# Mutating an antibody Fv against a bacterial acyl carrier protein

Target, a bacterial acyl carrier protein: MDRSKLLEQVVDVIADTLSVKKEAINEDTNLVDDIQVDSLDMVDLVLAIEQEFGIEIKDEDITPDIKTIKDVVELLEKYLKI

Starting antibody Fv: VH: QVQLQESGPGLVKPSETLSLTCTVSGGSINNFRYRWGWIRQPPGKGLEWIGSIDLWGITYYNPSLKSRVTISVDTSKNQFSLKMNSMTAADTAVYYCARRERLRAPSSPGKLVTAIPYWGQGTLVTVSS VL: QSALTQPPSVSGAPGQRVAISCTGSSANIVGGIDFHWYQQLPRTAPKLLIYGNDERPSGVPDRFSGSQSGTSASLVITGLQPEDEADYFCQSGPDRDRRVVFGTGTKVTVL

Predicted structure:
Amino acid sequence: MDRSKLLEQVVDVIADTLSVKKEAINEDTNLVDDIQVDSLDMVDLVLAIEQEFGIEIKDEDITPDIKTIKDVVELLEKYLKI
Amino acid sequence: QVQLQESGPGLVKPSETLSLTCTVSGGSINNFRYRWGWIRQPPGKGLEWIGSIDLWGITYYNPSLKSRVTISVDTSKNQFSLKMNSMTAADTAVYYCARRERLRAPSSPGKLVTAIPYWGQGTLVTVSS
Amino acid sequence: QSALTQPPSVSGAPGQRVAISCTGSSANIVGGIDFHWYQQLPRTAPKLLIYGNDERPSGVPDRFSGSQSGTSASLVITGLQPEDEADYFCQSGPDRDRRVVFGTGTKVTVL
Repeated sequence: MDRSKLLEQVVDVIADTLSVKKEAINEDTNLVDDIQVDSLDMVDLVLAIEQEFGIEIKDEDITPDIKTIKDVVELLEKYLKI
Repeated sequence: QVQLQESGPGLVKPSETLSLTCTVSGGSINNFRYRWGWIRQPPGKGLEWIGSIDLWGITYYNPSLKSRVTISVDTSKNQFSLKMNSMTAADTAVYYCARRERLRAPSSPGKLVTAIPYWGQGTLVTVSS
Repeated sequence: QSALTQPPSVSGAPGQRVAISCTGSSANIVGGIDFHWYQQLPRTAPKLLIYGNDERPSGVPDRFSGSQSGTSASLVITGLQPEDEADYFCQSGPDRDRRVVFGTGTKVTVL
């Protein structure tokens, strides 16, 4: 799977989970500043990503350094070994 | 097993600042899943939510108390704290620390709800001259 | 902060059924409504009893049940036992609400 396709899938999951339009989201979109994700949204998002990609994300990997969609994609590349 | 334990003075003079600390054991406070909060109960009365803090340092305060309250985290000690300024006799209460978290609702698959499954034992704070 | 309304007390004999109401106004209830219930035994901290209207945490007996209709919720205790003598608090608020709202509390007395 190339990174462009992974990004598209991540945007789909985030848009569906948070009820946000896909067209308003891109790689540089900030979760907190641009779409007002809070700590409860983050729990929902992690669970949706785990289900979509069949992975289990360690709690310690979810840190305040995860800010943008790009950061989410990079975290997923680690778990998908790509 | 996660446990929460309040510590701080049991007696505070009027107009002074209350400072309480909650020590978390059996789990890390530095976790995106949880909000760490404070609740109080005046003797013989009901429960009043004070506020909470999350991993990002975002605080969620009761609007009626917001001007007097600060909640903070010390991750190195696995603790979070409450400061409440300008204490009066009306602030005499048992103070609880607590962990708010999302829980699965098995009868409604995919549904999550937010409740308070973990509470400290409580500490009585008396405001008296 | 406004509270959810509960009766101040209810009572019943051992083995009987008691019900506790929890009623909010639209001003006290925001968004998707889920009610939680806490049991507070004398001189102890509250304990989560029912969450998400009708879910029992592990270790809570099935004689405790909850329900919700509109802006109101109900906690029912069947087969009332002496150890059920406690204060009971409902709690509401949507997950994203910055406010947590507790009920006024109900003392259950076992006769």

The site combined a largely helical stretch of the target, from D38 to L47, with the region from D59 to I66. It offered acidic residues (D38, D41, D44, D59) alongside nonpolar ones (L40, M42, V43, V46, I62, P64). The starting Fv met the acids with heavy-chain R33, R35 and R102 and light-chain R96, while heavy-chain F32, L55 and W56 lay against nonpolar surface. Residues are numbered sequentially along each chain, without a standard antibody scheme.

All structures and outcomes here were computed, with each effect judged by comparing modelled interfaces, and none was measured. Each mutant was compared with its parent, the best design up to that point.

1. Heavy-chain L55I scored below the parent. Leucine and isoleucine at this CDR-H2 position both rested against target P64, so the local contacts did not explain the drop. Elsewhere, light-chain R96 lost its salt bridge to target D38, which may have contributed. The starting design remained the parent.

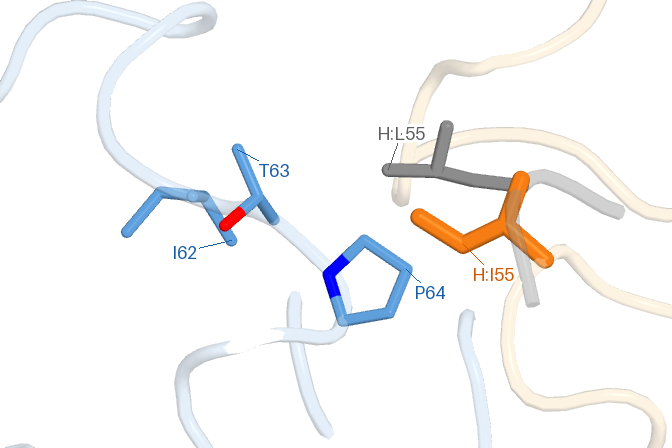
Heavy-chain L55I beside target I62, T63 and P64, with the old side chain in gray, the new one in orange and target residues in blue. These views use one predicted model apiece and draw its polar contacts as dashes; the text follows the consensus of the predictions, so the two can differ.

2. Heavy-chain R33P/L55N came out far behind in the prediction. In the parent, R33 in CDR-H1 lay against target V43 and formed a salt bridge with D59, while L55 covered P64. The mutant could not be placed reliably on the target. Proline removes the charge and constrains the backbone, and asparagine is a polar partner for a nonpolar ring, so either mutation could have been responsible. Neither was kept.

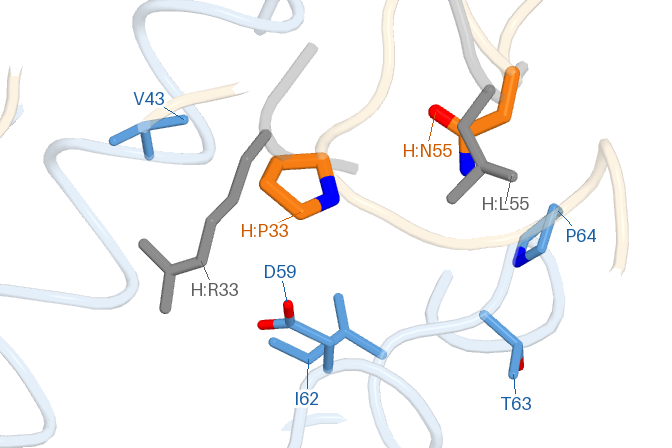
Heavy-chain R33P/L55N with target V43, D59, I62, T63 and P64.

3. Heavy-chain R33L/R35E was predicted to bind far worse. The two arginines had paired with target D59 and D38, respectively, and R35 had also hydrogen-bonded to S39 and leaned on L40. No dependable binding geometry emerged for the mutant. Removing both positive charges and adding a negative one probably suited this acidic surface poorly, and the pair was dropped.

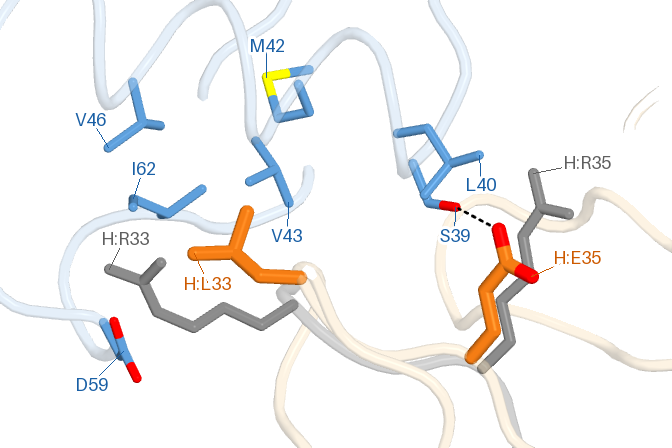
Heavy-chain R33L/R35E with target S39, L40, M42, V43, V46, D59 and I62.

4. Heavy-chain N31K with light-chain R96I scored far below the parent. Heavy-chain N31 had only grazed target D59, whereas light-chain R96, in CDR-L3, had formed salt bridges with D38 and D41. The position of the mutant on the target was uncertain. Losing those bridges was a plausible cause, although the lysine was never tested separately. The parent stayed unchanged.

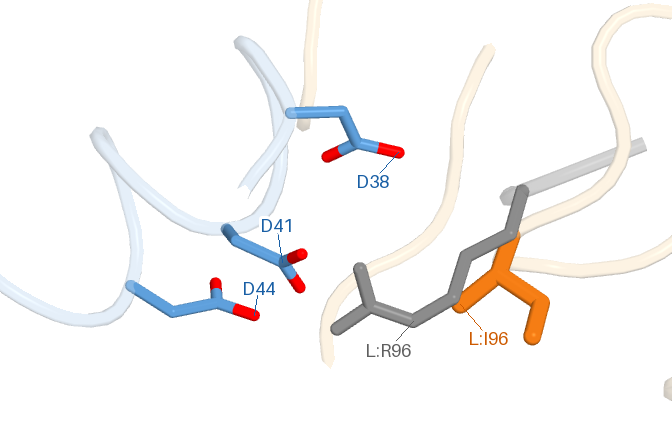
Light-chain R96I near target D38, D41 and D44, with the mutant superimposed on the parent's pose.

5. Heavy-chain R35Q/Y60R came out ahead in the prediction. Q35 gave up the salt bridge to target D38 but retained the hydrogen bond to S39 and the contact with L40. In CDR-H2, Y60 had only brushed D38 and S39, and its replacement R60 formed a salt bridge with D38. Light-chain R96 let go of D38, while light-chain R98 paired with D38 and D41 and touched L40. The acids thus seemed able to take their positive partners from different antibody positions. Neither mutation could be credited alone, and both were carried forward.

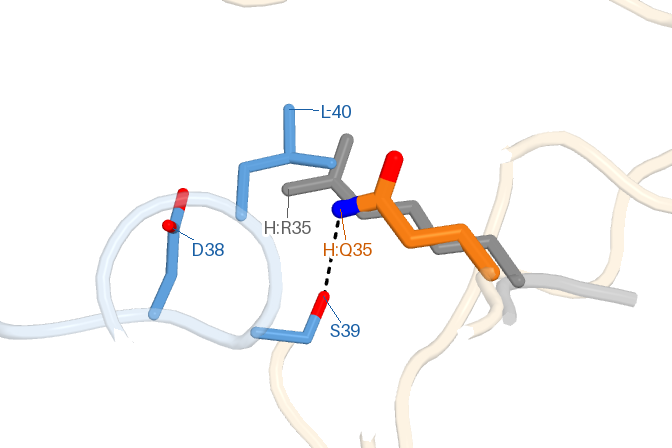
Heavy-chain R35Q beside target D38, S39 and L40.

6. Light-chain R98P was predicted to bind worse than the new parent. The arginine had bridged to target D38 and D41 and rested on L40, but proline made no lasting contact. Light-chain R96 formed a salt bridge with D41, apparently without making up the loss. This single mutation suggested that a long, positive side chain was useful here, though proline may also have altered the loop. R98 was retained.

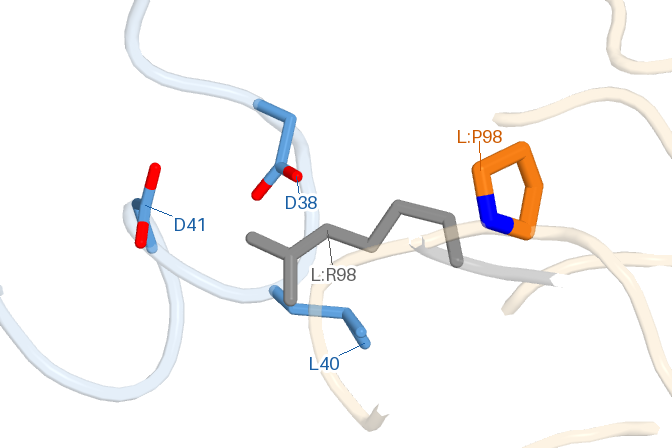
Light-chain R98P beside target D38, L40 and D41.

7. Heavy-chain I58V scored above the parent. Both side chains sat against target V32 and D38, so the contacts gave no clear reason for the gain. Valine keeps the branched, nonpolar shape of isoleucine with one carbon fewer, and may have fitted this part of CDR-H2 more comfortably. V58 became part of the parent.

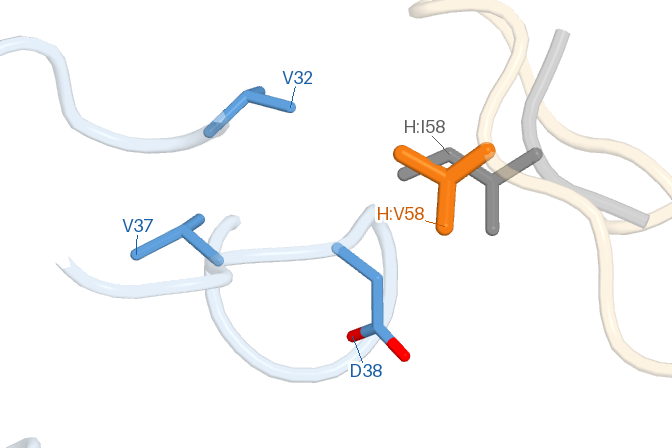
Heavy-chain I58V beside target V32, V37 and D38.

8. Heavy-chain R102K with light-chain G93Y was predicted to bind better. In CDR-H3, lysine preserved the salt bridge to target D44 and the packing on L40 and V43, and it also lay against D44, but it lacked the arginine's hydrogen bond to the L40 backbone. Both side chains offer a nonpolar stem and a charged tip, which suits an acid flanked by hydrophobic residues. Light-chain position 93 had no persistent target contact as glycine or tyrosine. Elsewhere, light-chain R98 gained a hydrogen bond to the target Q36 backbone and left L40, and heavy-chain L112 left L47. The source of the gain was unresolved, and both mutations were carried forward.

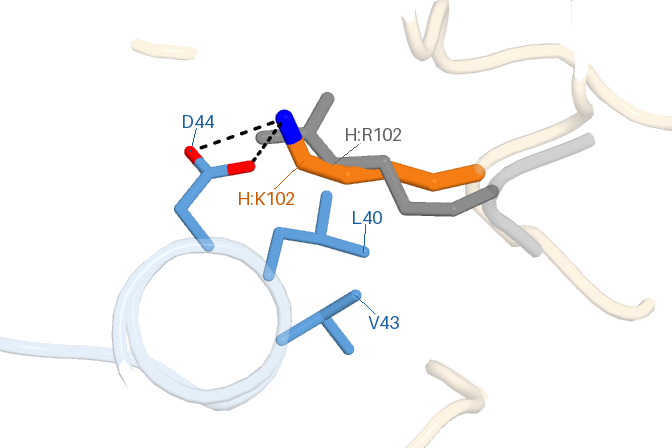
Heavy-chain R102K beside target L40, V43 and D44.

9. Heavy-chain F32L with light-chain R98L came out far behind in the prediction. Heavy-chain F32 had spanned target M42, V43, V46, D59 and I62. The Fv shifted on the target, and L32 instead touched T63 and P64, with a hydrogen bond between its backbone and that of I62. Light-chain L98 lost the arginine's links to Q36 and D41. Heavy-chain W56 also slipped off I62 and T63, and V58 off V32, although L112 regained L47. Both the missing ring and the missing charge may have mattered, and the pair was discarded.

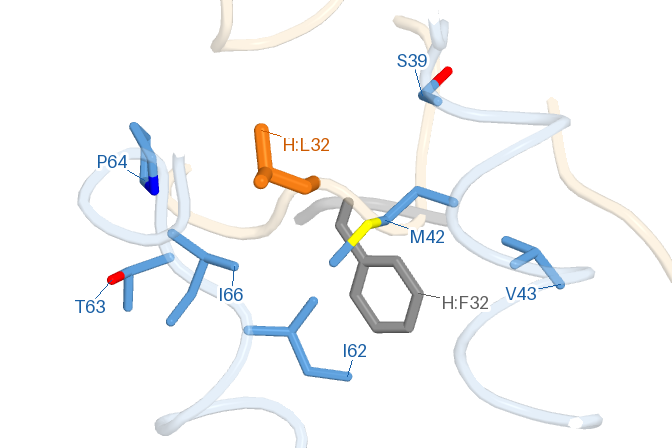
Heavy-chain F32L with target S39, M42, V43, I62, T63, P64 and I66.

10. Heavy-chain W56M scored below the parent. Tryptophan had covered target V32, S39, M42, I62, T63 and P64 and hydrogen-bonded to the I66 backbone. Methionine reached only D38, S39 and M42. Heavy-chain D54 gained a hydrogen bond to S39 but came close to the like charge of D38. The broad indole ring and its hydrogen-bond donor appeared to offer something a slender, flexible chain could not, and W56 stayed.

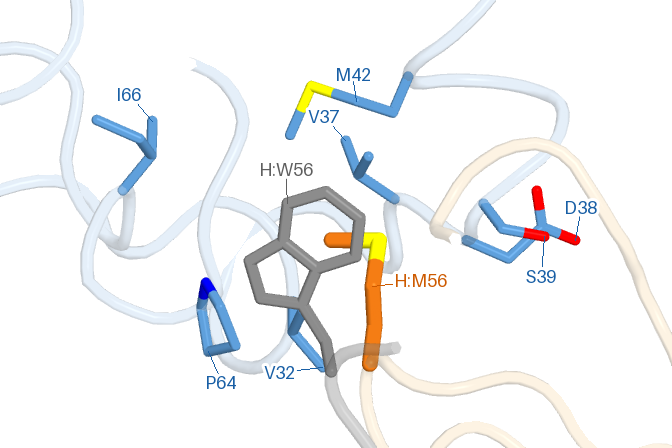
Heavy-chain W56M with target V32, V37, D38, S39, M42, P64 and I66.

11. Heavy-chain L55M scored about level with the parent. Methionine lay on target T63 and P64, as leucine had. Heavy-chain W56 gained a hydrogen bond to the P64 backbone and a contact with K67 but lost T63, and V58 lost V32. These small exchanges may have cancelled out, and L55 was kept.

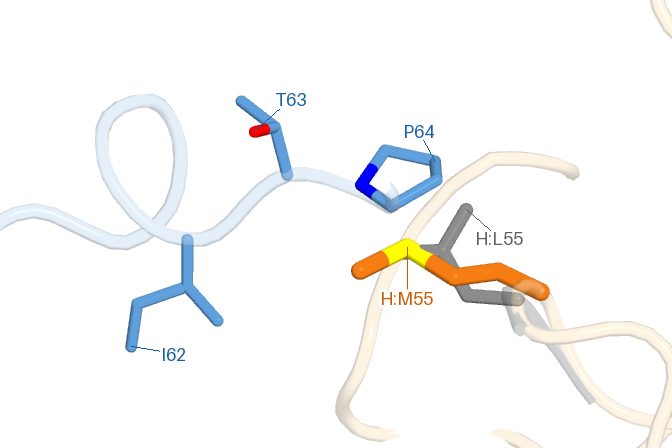
Heavy-chain L55M beside target I62, T63 and P64.

12. Heavy-chain N30S/L55M was predicted to bind about as well as the parent. N30 had made no stable contact, and S30 only skimmed target P64. M55 touched I62 as well as T63 and P64, heavy-chain Y34 gained a backbone hydrogen bond to S39, and W56 and V58 rearranged as with L55M alone. The additional contacts brought no clear advantage, so neither mutation was adopted.

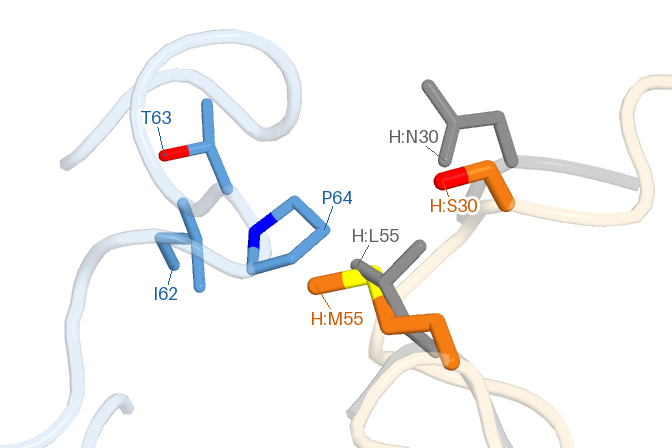
Heavy-chain N30S/L55M near target I62, T63 and P64.

13. Heavy-chain F32L/V58G was predicted to bind far worse. L32 touched only target I62 and T63, leaving the M42, V43 and V46 surface that phenylalanine had covered. Glycine, with no side chain, gave up the contacts of V58 with V32 and D38. Heavy-chain W56 lost I62 and its hydrogen bond to I66, and light-chain R98 lost its bond to Q36. Shrinking both residues probably left the interface underpacked, and the parent was retained.

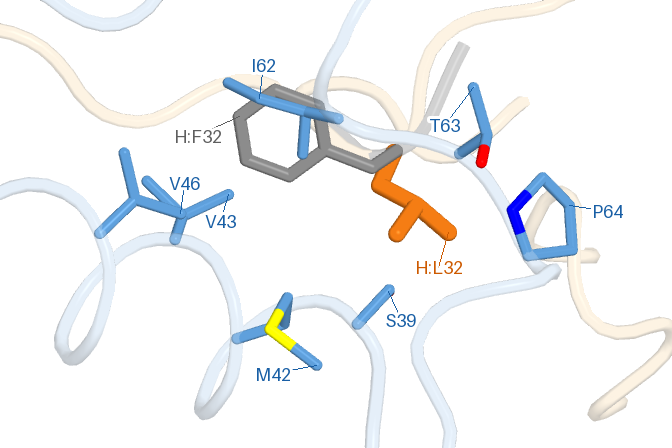
Heavy-chain F32L with target S39, M42, V43, V46, I62, T63 and P64.

14. Heavy-chain L55I, now in the updated parent, came out roughly even in the prediction. Isoleucine held on to target P64 but not T63. The same mutation had scored below the starting design, so its effect seemed to depend on the surrounding residues. It helped in neither setting, and leucine remained.

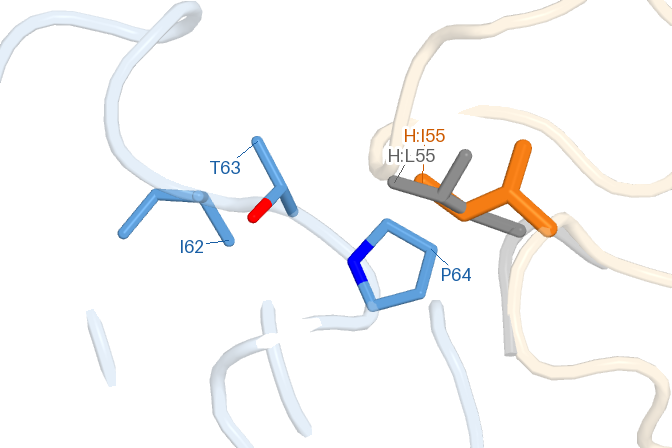
Heavy-chain L55I in the updated parent, beside target I62, T63 and P64.

15. Heavy-chain F32Q/R60G scored far below the parent. Glutamine replaced the extensive packing of F32 with a hydrogen bond to the target D59 backbone, and G60 lost the salt bridge to D38. Heavy-chain R33 no longer packed against D59, and W56 traded I62 and T63 for D38. Nonpolar cover and charge pairing were lost together, so their shares could not be separated. Both mutations were rejected.

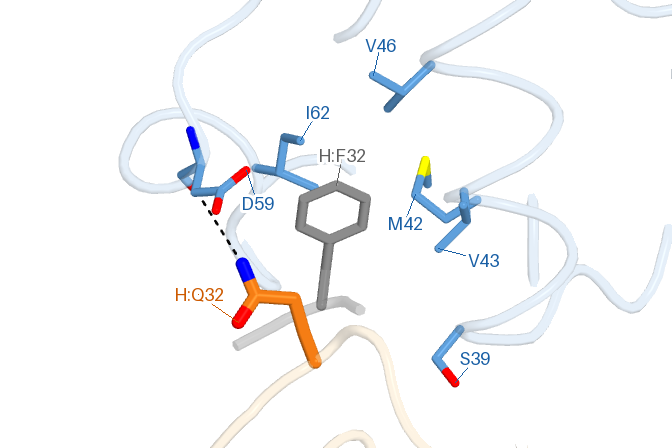
Heavy-chain F32Q with target S39, M42, V43, V46, D59 and I62.

The best design was mutant 8, which carried heavy-chain R35Q/I58V/Y60R/R102K and light-chain G93Y. It was predicted to bind far better than the starting Fv, with a confidently modelled interface.

Its sequence: VH: QVQLQESGPGLVKPSETLSLTCTVSGGSINNFRYQWGWIRQPPGKGLEWIGSIDLWGVTRYNPSLKSRVTISVDTSKNQFSLKMNSMTAADTAVYYCARREKLRAPSSPGKLVTAIPYWGQGTLVTVSS VL: QSALTQPPSVSGAPGQRVAISCTGSSANIVGGIDFHWYQQLPRTAPKLLIYGNDERPSGVPDRFSGSQSGTSASLVITGLQPEDEADYFCQSYPDRDRRVVFGTGTKVTVL

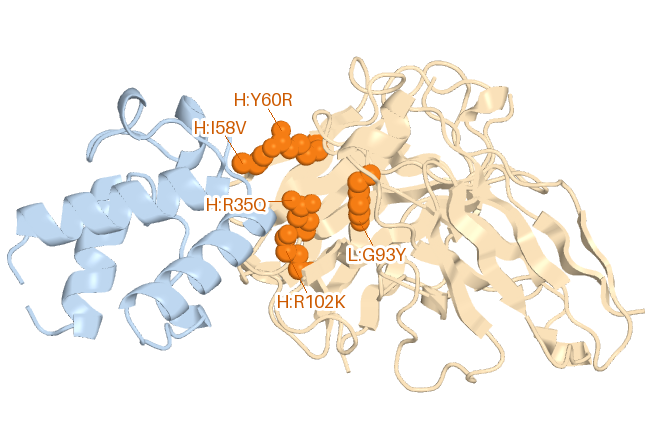
The final complex, with the target in pale blue, the Fv in pale orange and side chains that differ from the start as orange spheres.

For this target, the predictions favored aromatic side chains over the nonpolar surface: heavy-chain F32 across target M42, V43, V46 and I62, and heavy-chain W56 reaching from M42 to P64 and bonding to the I66 backbone. The case for W56 rested on a single mutation, whereas F32 was only ever replaced alongside another residue. Beside them, valine was preferred to isoleucine at heavy-chain 58, against target V32, and leucine or methionine served equally at heavy-chain 55, over P64.

The predictions also favored a positive partner for each nearby acid: heavy-chain R33 for target D59, heavy-chain R60 for D38, heavy-chain K102 for D44 and light-chain R98 for D41. With R60 present, neutral Q35 sufficed in the heavy chain, hydrogen-bonding to D38 and resting on L40 along with heavy-chain T114. The changes to avoid, as modelled, were shrinking the aromatic residues, removing a positive charge without supplying another partner for its acid and, more tentatively, bringing a negative charge close to target D38.